The target is a rhodanese domain-containing protein from Streptosporangiales.

Target sequence: MTPGQARAVAEEFFNGVRPLTQALEVVVYGFKDGYVAWGREPGPEDPFTPPDIAGSGCIVIDGATGAIAIRPLLSPETVAAQWPG

Starting nanobody, numbered sequentially rather than by an antibody scheme: QVQLVESGGGLVQAGGSLRLSCAASGSSFIISGMGWYRQAPGKERELVAAIGFFGNTNYADSVKGRFTISRDNAKNTVYLQMNSLKPEDTAVYYCNFRVFRSRGGIVVGRHYWGKGTPVTVSS

The predicted pose of the binder on its target:
Amino acid sequence: MTPGQARAVAEEFFNGVRPLTQALEVVVYGFKDGYVAWGREPGPEDPFTPPDIAGSGCIVIDGATGAIAIRPLLSPETVAAQWPG
Amino acid sequence: QVQLVESGGGLVQAGGSLRLSCAASGSSFIISGMGWYRQAPGKERELVAAIGFFGNTNYADSVKGRFTISRDNAKNTVYLQMNSLKPEDTAVYYCNFRVFRSRGGIVVGRHYWGKGTPVTVSS
């Protein structure tokens, strides 16, 4: 799975029911076995407001299979290090 | 296959309230997003409200402040609380789920639609 394919999957997951004008910003982090992805509200004009904490979570996309798993919203390095567990 | 069943529609006077619900049958899938669309006679289907897996919401401008979308992930159910209803809200309301399945490959989510539930708001 390429980074571009992973981004497309994540965009569909987080934004597939949202209008383009209200799409979340999708962030994708690549690691050895796949990708960690999460969504956040665009336009971080207030750097001291952590809007992504409420209702938080991320997905992991398995690089070999394309399978999606739901994980807690932690640093992508931590999520990747615990994968697949 | 995923099948969606809407309920809660009907006839109500202007200023009244209705609560729509839509449940997906089955398990072993991830519903990444849920939403409500509506279609009045002679008009195109339009988004009313949407809610993501983690609770992020958006609403059409015409319903902001009057309608509230929510979801219950344990029951695979989406709700639409419709308050301060107006005759202009008269339409058939459709739920829409974006469902992800992954079996041996890249899987893009699929849209599933309910059969529709009529809502009539009389003046």

All structures and outcomes described here are computed predictions, and none has been measured.

The first design carries T57Y, and its predicted outcome is no real change in binding. The binder's Thr57, in CDR2, only grazes the target's Arg18, and the larger tyrosine finds no lasting partner. An aromatic ring seems to add little without a surface to rest on. The starting nanobody remains the current lead.

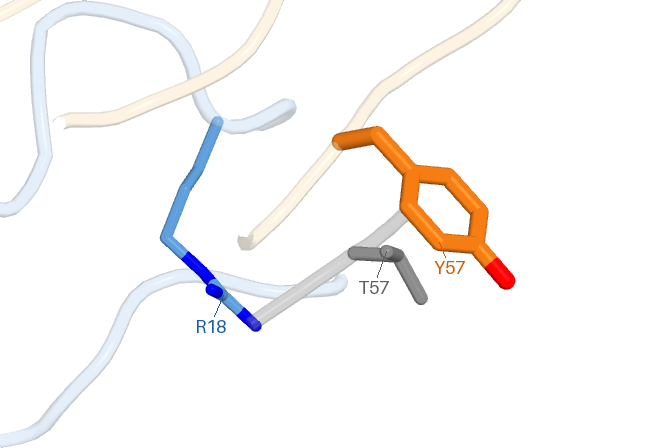
T57Y near the target's Arg18, with the old side chain in gray, the new one in orange and target residues in blue. These views use one predicted model apiece and draw its polar contacts as dashes; the text follows the consensus of the predictions, so the two can differ.

There is reason to expect that I31V/N56D makes binding stronger. Binder position 31, in CDR1, has no persistent contact as either residue. In CDR2, Asn56 only brushes the target's Arg18, Leu24 and Glu41, whereas the similarly sized but negative aspartate forms a salt bridge with Arg18. That charge pairing is a plausible source of the gain, though the mutations are not tested separately. This design becomes the current lead.

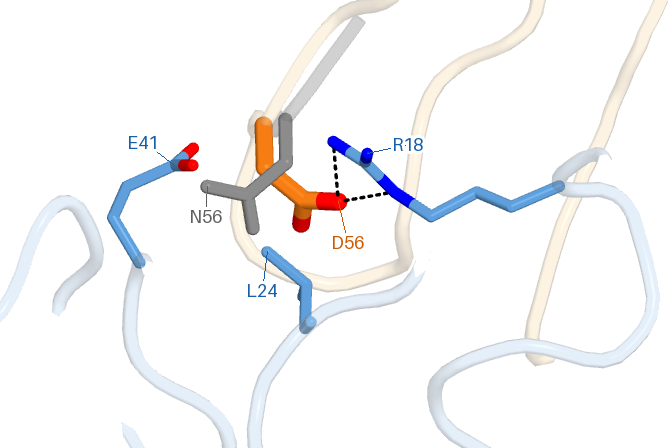
N56D with the target's Arg18, Leu24 and Glu41.

The F54L variant is predicted to bind far more weakly than the current lead. The binder's Phe54, in CDR2, lies against the target's Phe14, Gly57, Cys58 and Ile70. With leucine, the complex can no longer be modelled reliably. Leucine is hydrophobic too, so this patch probably needs the size and flat face of a ring. Phe54 stays.

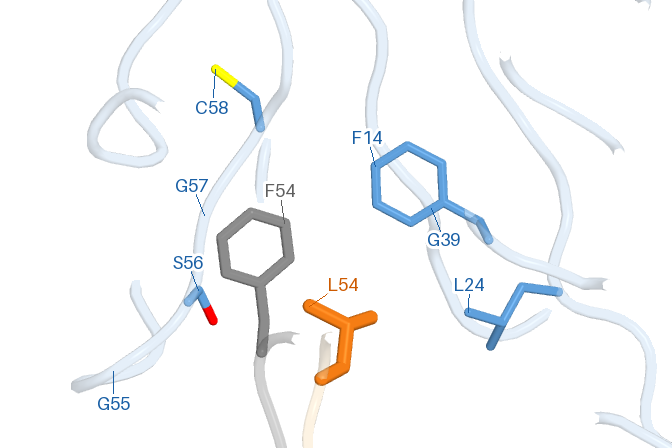
F54L among target residues including Phe14, Gly57 and Cys58.

If we introduce F54Y, we can expect binding to hold steady. Tyrosine keeps the contact with the target's Phe14, reaches Leu24 and Gly39, and hydrogen bonds to the backbone of Gly39 and Gly57. The binder shifts, gaining contacts through its Phe53 and Asp56 while losing others through Ser32, Leu47 and Ala50. These changes appear to cancel, and the current lead is unchanged.

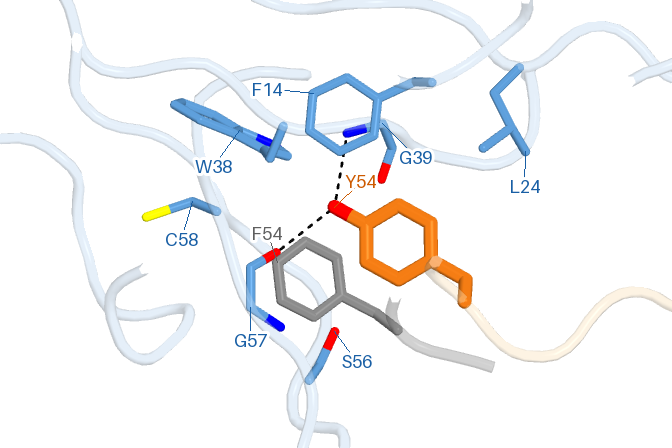
F54Y among target residues including Phe14, Leu24, Gly39 and Gly57.

For G33N, the computed consequence is a gain in binding. The binder's Gly33, in CDR1, has no side chain and scarcely reaches the target's Val17. Asparagine rests against the target's Gly16 and Val17 and hydrogen bonds to Glu12, apparently filling unused space with a suitable polar group. Elsewhere, the binder's Asn58 gains a hydrogen bond to the target's Val17 backbone and Asp56 settles against its salt-bridge partner, while Ser32, Leu47 and Phe54 give up some contact. G33N joins the current lead.

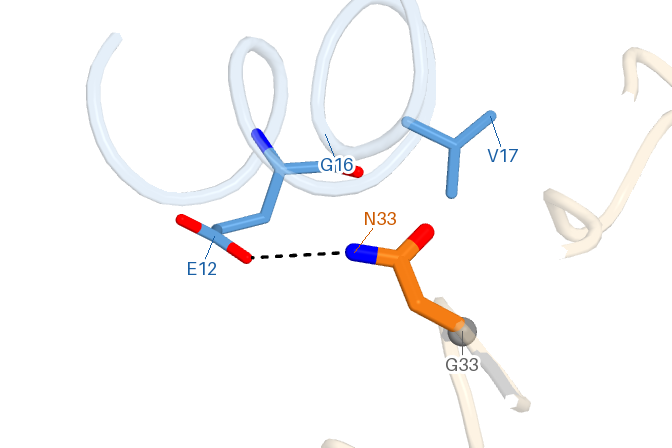
G33N with the target's Glu12, Gly16 and Val17, the old binder laid onto the new pose.

The predicted outcome of G52P/N58S is a large loss of binding. In CDR2, Gly52 only skims the target's Val17, while proline presses against Arg18. Serine at binder position 58 loses the hydrogen bond to the Val17 backbone and merely grazes the target's Gln22. Despite some new contacts elsewhere, the binder's Asp56 also loses its salt bridge. The rigid proline, the shorter serine or both may be responsible, and neither is kept.

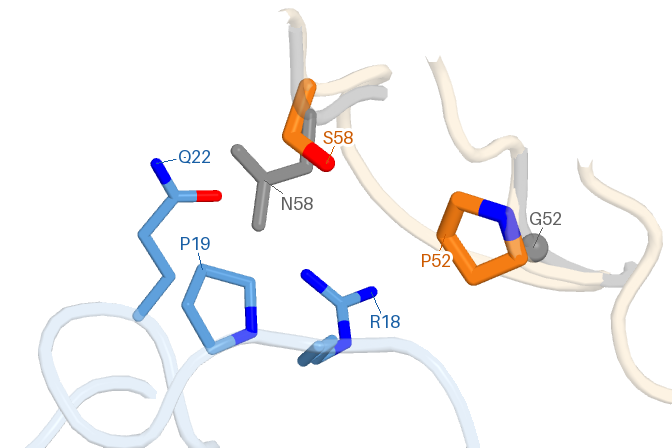
G52P/N58S with the target's Arg18, Pro19 and Gln22, the old binder laid onto the new pose.

We have reason to expect that S32K/G52K makes binding much weaker. In the current lead, Ser32 of CDR1 sits against the target's Phe13, and Gly52 lies close to the target's Val17. The variant has no dependable placement on the target. Long, positive side chains may fit poorly beside these nonpolar residues and the target's positive Arg18, so the design is set aside.

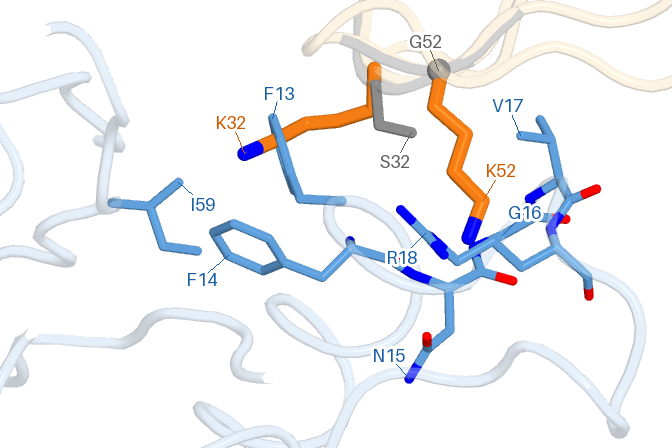
S32K/G52K laid onto the earlier design's pose, near target residues including Phe13, Val17 and Arg18.

The S102H variant is about equal to the current lead in predicted binding. The binder's Ser102, in CDR3, touches the target's Gly66, and histidine extends that contact to Ala67. Touching more of the target does not necessarily improve a design, and serine stays.

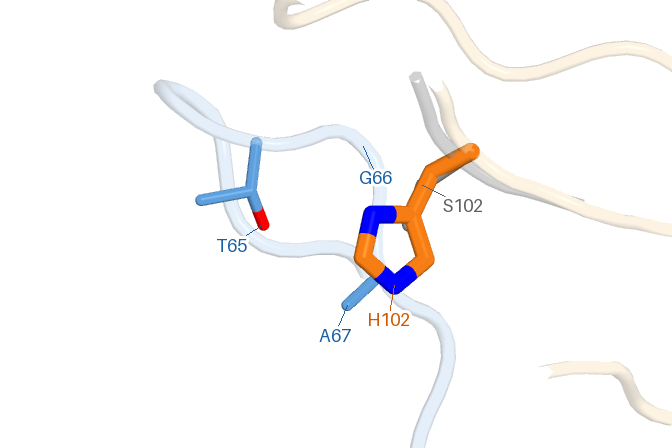
S102H beside the target's Thr65, Gly66 and Ala67.

If we introduce D56G/R103Y, the prediction is looser binding. Glycine at binder position 56 gives up the salt bridge to the target's Arg18 and most of the packing against Val17 and Arg18. In CDR3, Arg103 only brushes the target's Thr65, and tyrosine makes no lasting contact. The missing salt bridge is the likelier cause, and a new contact between the binder's Phe54 and the target's Ile59 does not make up the loss. The current lead stands.

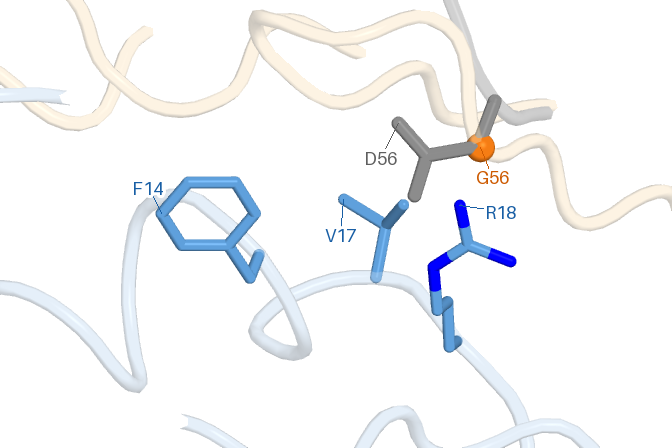
D56G with the target's Phe14, Val17 and Arg18.

For N33I/D56G, the modelled consequence is a large loss of binding. Isoleucine at binder position 33 still covers the target's Gly16 and Val17, but its side chain cannot hydrogen bond to Glu12. D56G again removes the salt bridge. This design fares worse than the previous one, which suggests that the polar tip of Asn33 matters as well as its bulk. Both mutations are dropped.

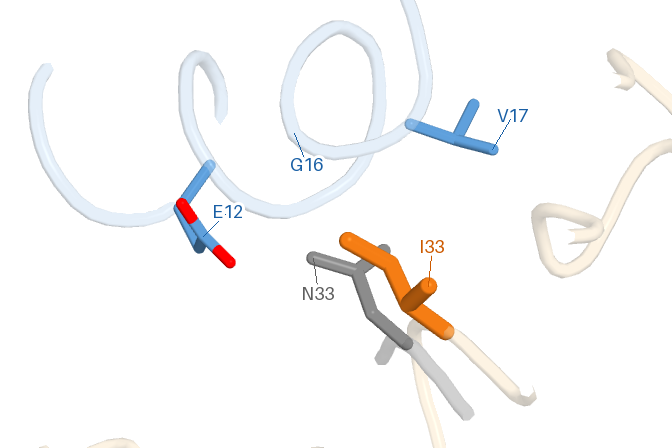
N33I with the target's Glu12, Gly16 and Val17.

The computed outcome of G105L is a steep fall in binding. The binder's Gly105, in CDR3, makes a backbone-to-backbone hydrogen bond with the target's Thr65, whereas leucine holds no stable contact. Glycine permits close approaches and backbone angles that other residues resist, which may be what this loop needs. Gly105 is retained.

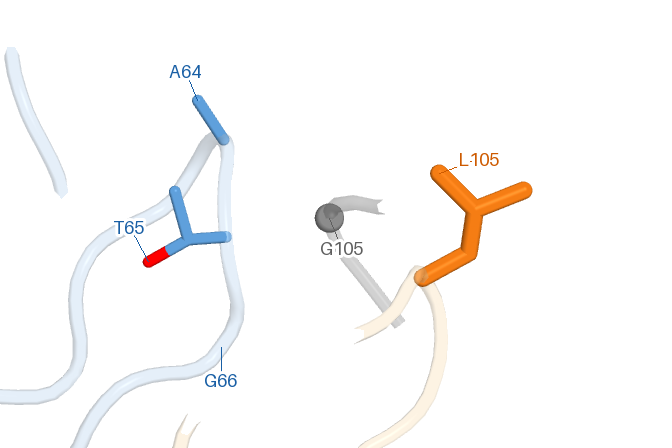
G105L beside the target's Ala64, Thr65 and Gly66.

There are grounds to expect that F54D weakens binding greatly. The binder loses the ring that covers the target's Phe14, Gly57 and Ile70, and no convincing complex emerges. Burying a small, charged side chain in this largely nonpolar patch is probably costly. Phenylalanine again stays.

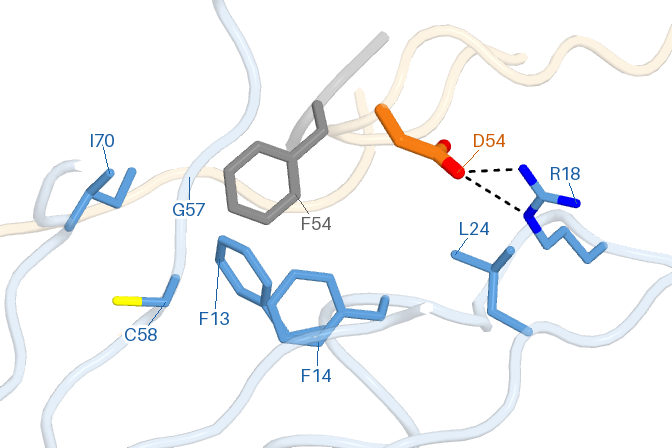
F54D among target residues including Phe14, Gly57 and Ile70.

The N33K/A50V variant is predicted to be a weaker binder than the current lead. Lysine keeps the packing against the target's Gly16 and Val17, but hydrogen bonds to the Gly16 backbone instead of Glu12. A nearby opposite charge thus does not guarantee a salt bridge. Binder position 50, in CDR2, touches Val17 as either alanine or valine, while the binder's Asn58 loses its bond to the Val17 backbone. The disturbed hydrogen bonds may explain the loss, and neither mutation is carried forward.

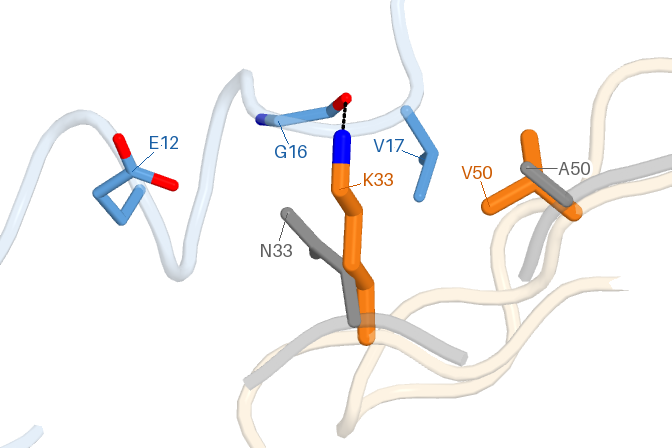
N33K/A50V with the target's Glu12, Gly16 and Val17.

If we introduce S32V/V107T, we can expect tighter binding. Valine at binder position 32 keeps the contact with the target's Phe13 and offers that ring a more hydrophobic partner. In CDR3, Val107 lies against the target's Met1 and Gly66. Threonine has a similar shape but carries a hydroxyl, and it hydrogen bonds to the Gly66 backbone while nestling against the target's Val9 and Ile68. The binder's Ser102 also reaches the target's Ala67. Either mutation could contribute, and both enter the current lead.

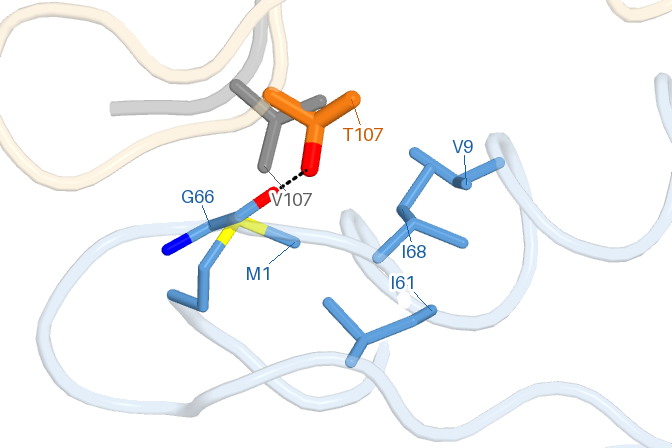
V107T among target residues including Met1, Val9, Gly66 and Ile68.

With F53L/R98P, the predicted consequence is a large loss of binding. The binder's Phe53, in CDR2, rests on the target's Phe13 and Ile70, and its Arg98, in CDR3, forms a salt bridge with the target's Glu12. The variant cannot be placed reliably. It removes a ring and a charge and restricts the backbone all at once, so the causes cannot be separated. The design is discarded.

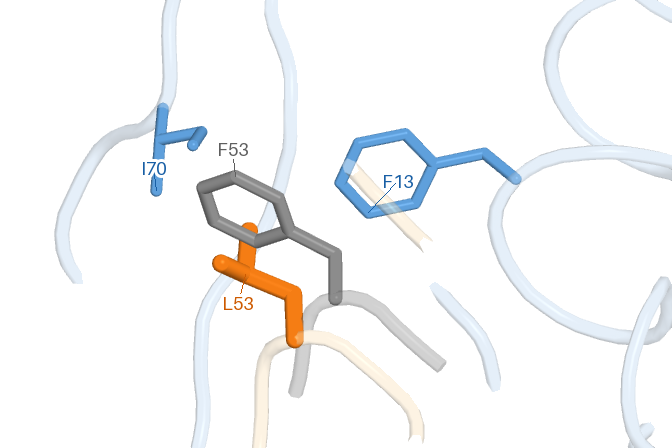
F53L with the target's Phe13 and Ile70.

There is reason to expect that R103S/I106Y makes binding far weaker. Binder position 103 only grazes the target's Thr65 either way. Ile106, also in CDR3, touches the target's Met1 and pairs its backbone with that of Thr65. Tyrosine spreads over the target's Met1, Gln5 and Gly66 but loses that hydrogen bond. The binder's Thr107 also loses its bond to Gly66, and both it and Ser102 lose packing. The bulky ring may push the loop out of place, and the current lead is kept.

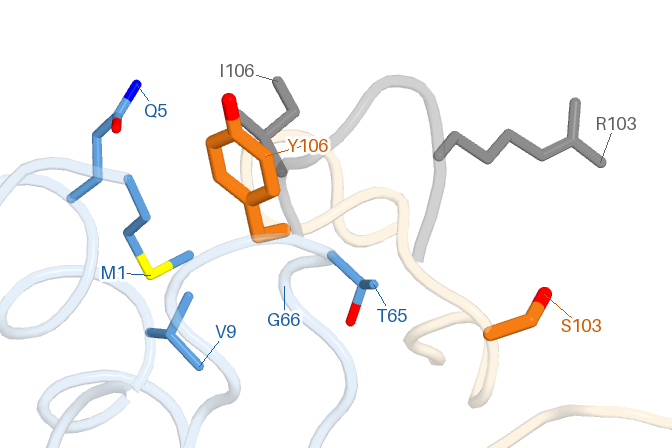
R103S/I106Y near target residues including Met1, Gln5, Thr65 and Gly66.

The F54N/D56N variant is modelled as a much weaker binder than the current lead. It removes both the ring that meets the target's Phe14, Gly57 and Ile70 and the charge that pairs with Arg18. No trustworthy bound arrangement remains, in keeping with earlier designs that lack either feature. Neither mutation is adopted.

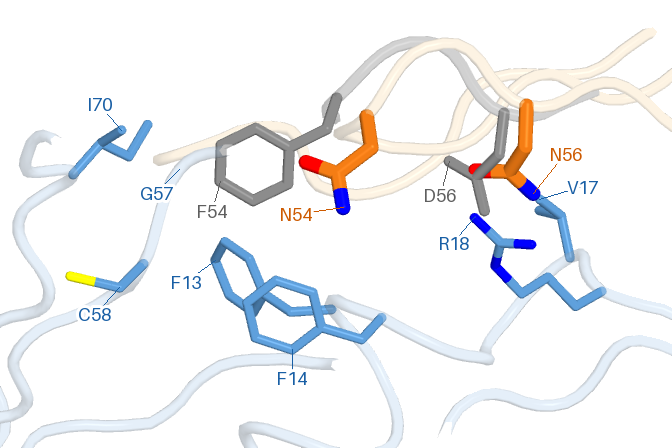
F54N/D56N among target residues including Phe14, Arg18, Gly57 and Ile70.

If we introduce R103M/T107E, the prediction is much looser binding. Methionine at binder position 103 loses only a glancing contact with the target's Thr65. Glutamate at binder position 107 loses the packing against the target's Val9 and Ile68 and the hydrogen bond to Gly66, probably because it is too long and too charged for the site. Added contacts from the binder's Asn33 and Arg98 to the target's Glu12 do not compensate, and the design is dropped.

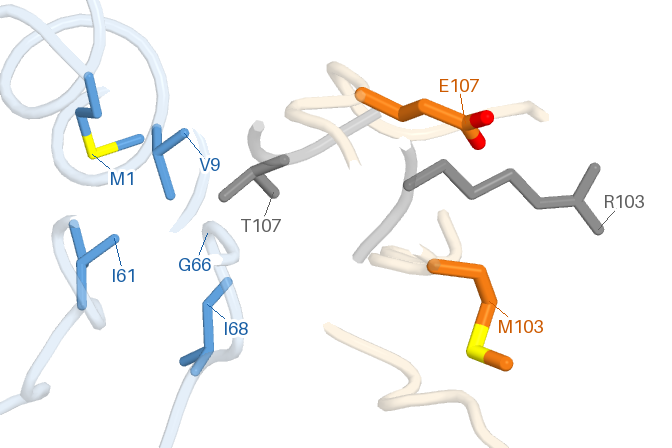
R103M/T107E near target residues including Val9, Gly66 and Ile68.

The best design overall carries I31V/S32V/G33N/N56D/V107T. It is predicted to bind far better than the starting nanobody, and its interface is modelled with confidence.

Final sequence: QVQLVESGGGLVQAGGSLRLSCAASGSSFIVVNMGWYRQAPGKERELVAAIGFFGDTNYADSVKGRFTISRDNAKNTVYLQMNSLKPEDTAVYYCNFRVFRSRGGITVGRHYWGKGTPVTVSS

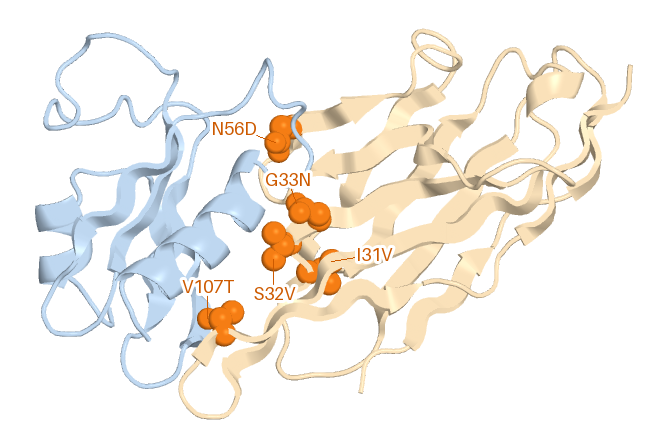
The final complex, with the target in pale blue, the binder in pale orange and the side chains that differ from the start as orange spheres.

The predictions favor a binder that covers the target's hydrophobic surface at Val9, Phe13, Phe14, Ile68 and Ile70. The binder's Phe53, Phe54 and Phe100 do this with help from Ile30 and Val32. Position 54 appears to need an aromatic ring, since tyrosine is the only tested replacement that is tolerated.

Around that core, they favor well-matched polar groups. On the binder, these are Asp56 facing the target's Arg18, Arg98 facing its Glu12, and Asn33 and Asn58 bonding to its backbone at Glu12 and Val17. In CDR3, they favor a close fit along the target's Thr65 and Gly66, with glycine at 105, a backbone hydrogen bond from Ile106, and a compact threonine at 107 that both packs and hydrogen bonds.

The predictions argue against losing the ring at binder position 54 or adding bulk at 105. From combined mutations, and so less certainly, they also argue against removing either salt bridge, replacing Gly52 or Asn33, or placing a large ring at 106 or a negative charge at 107.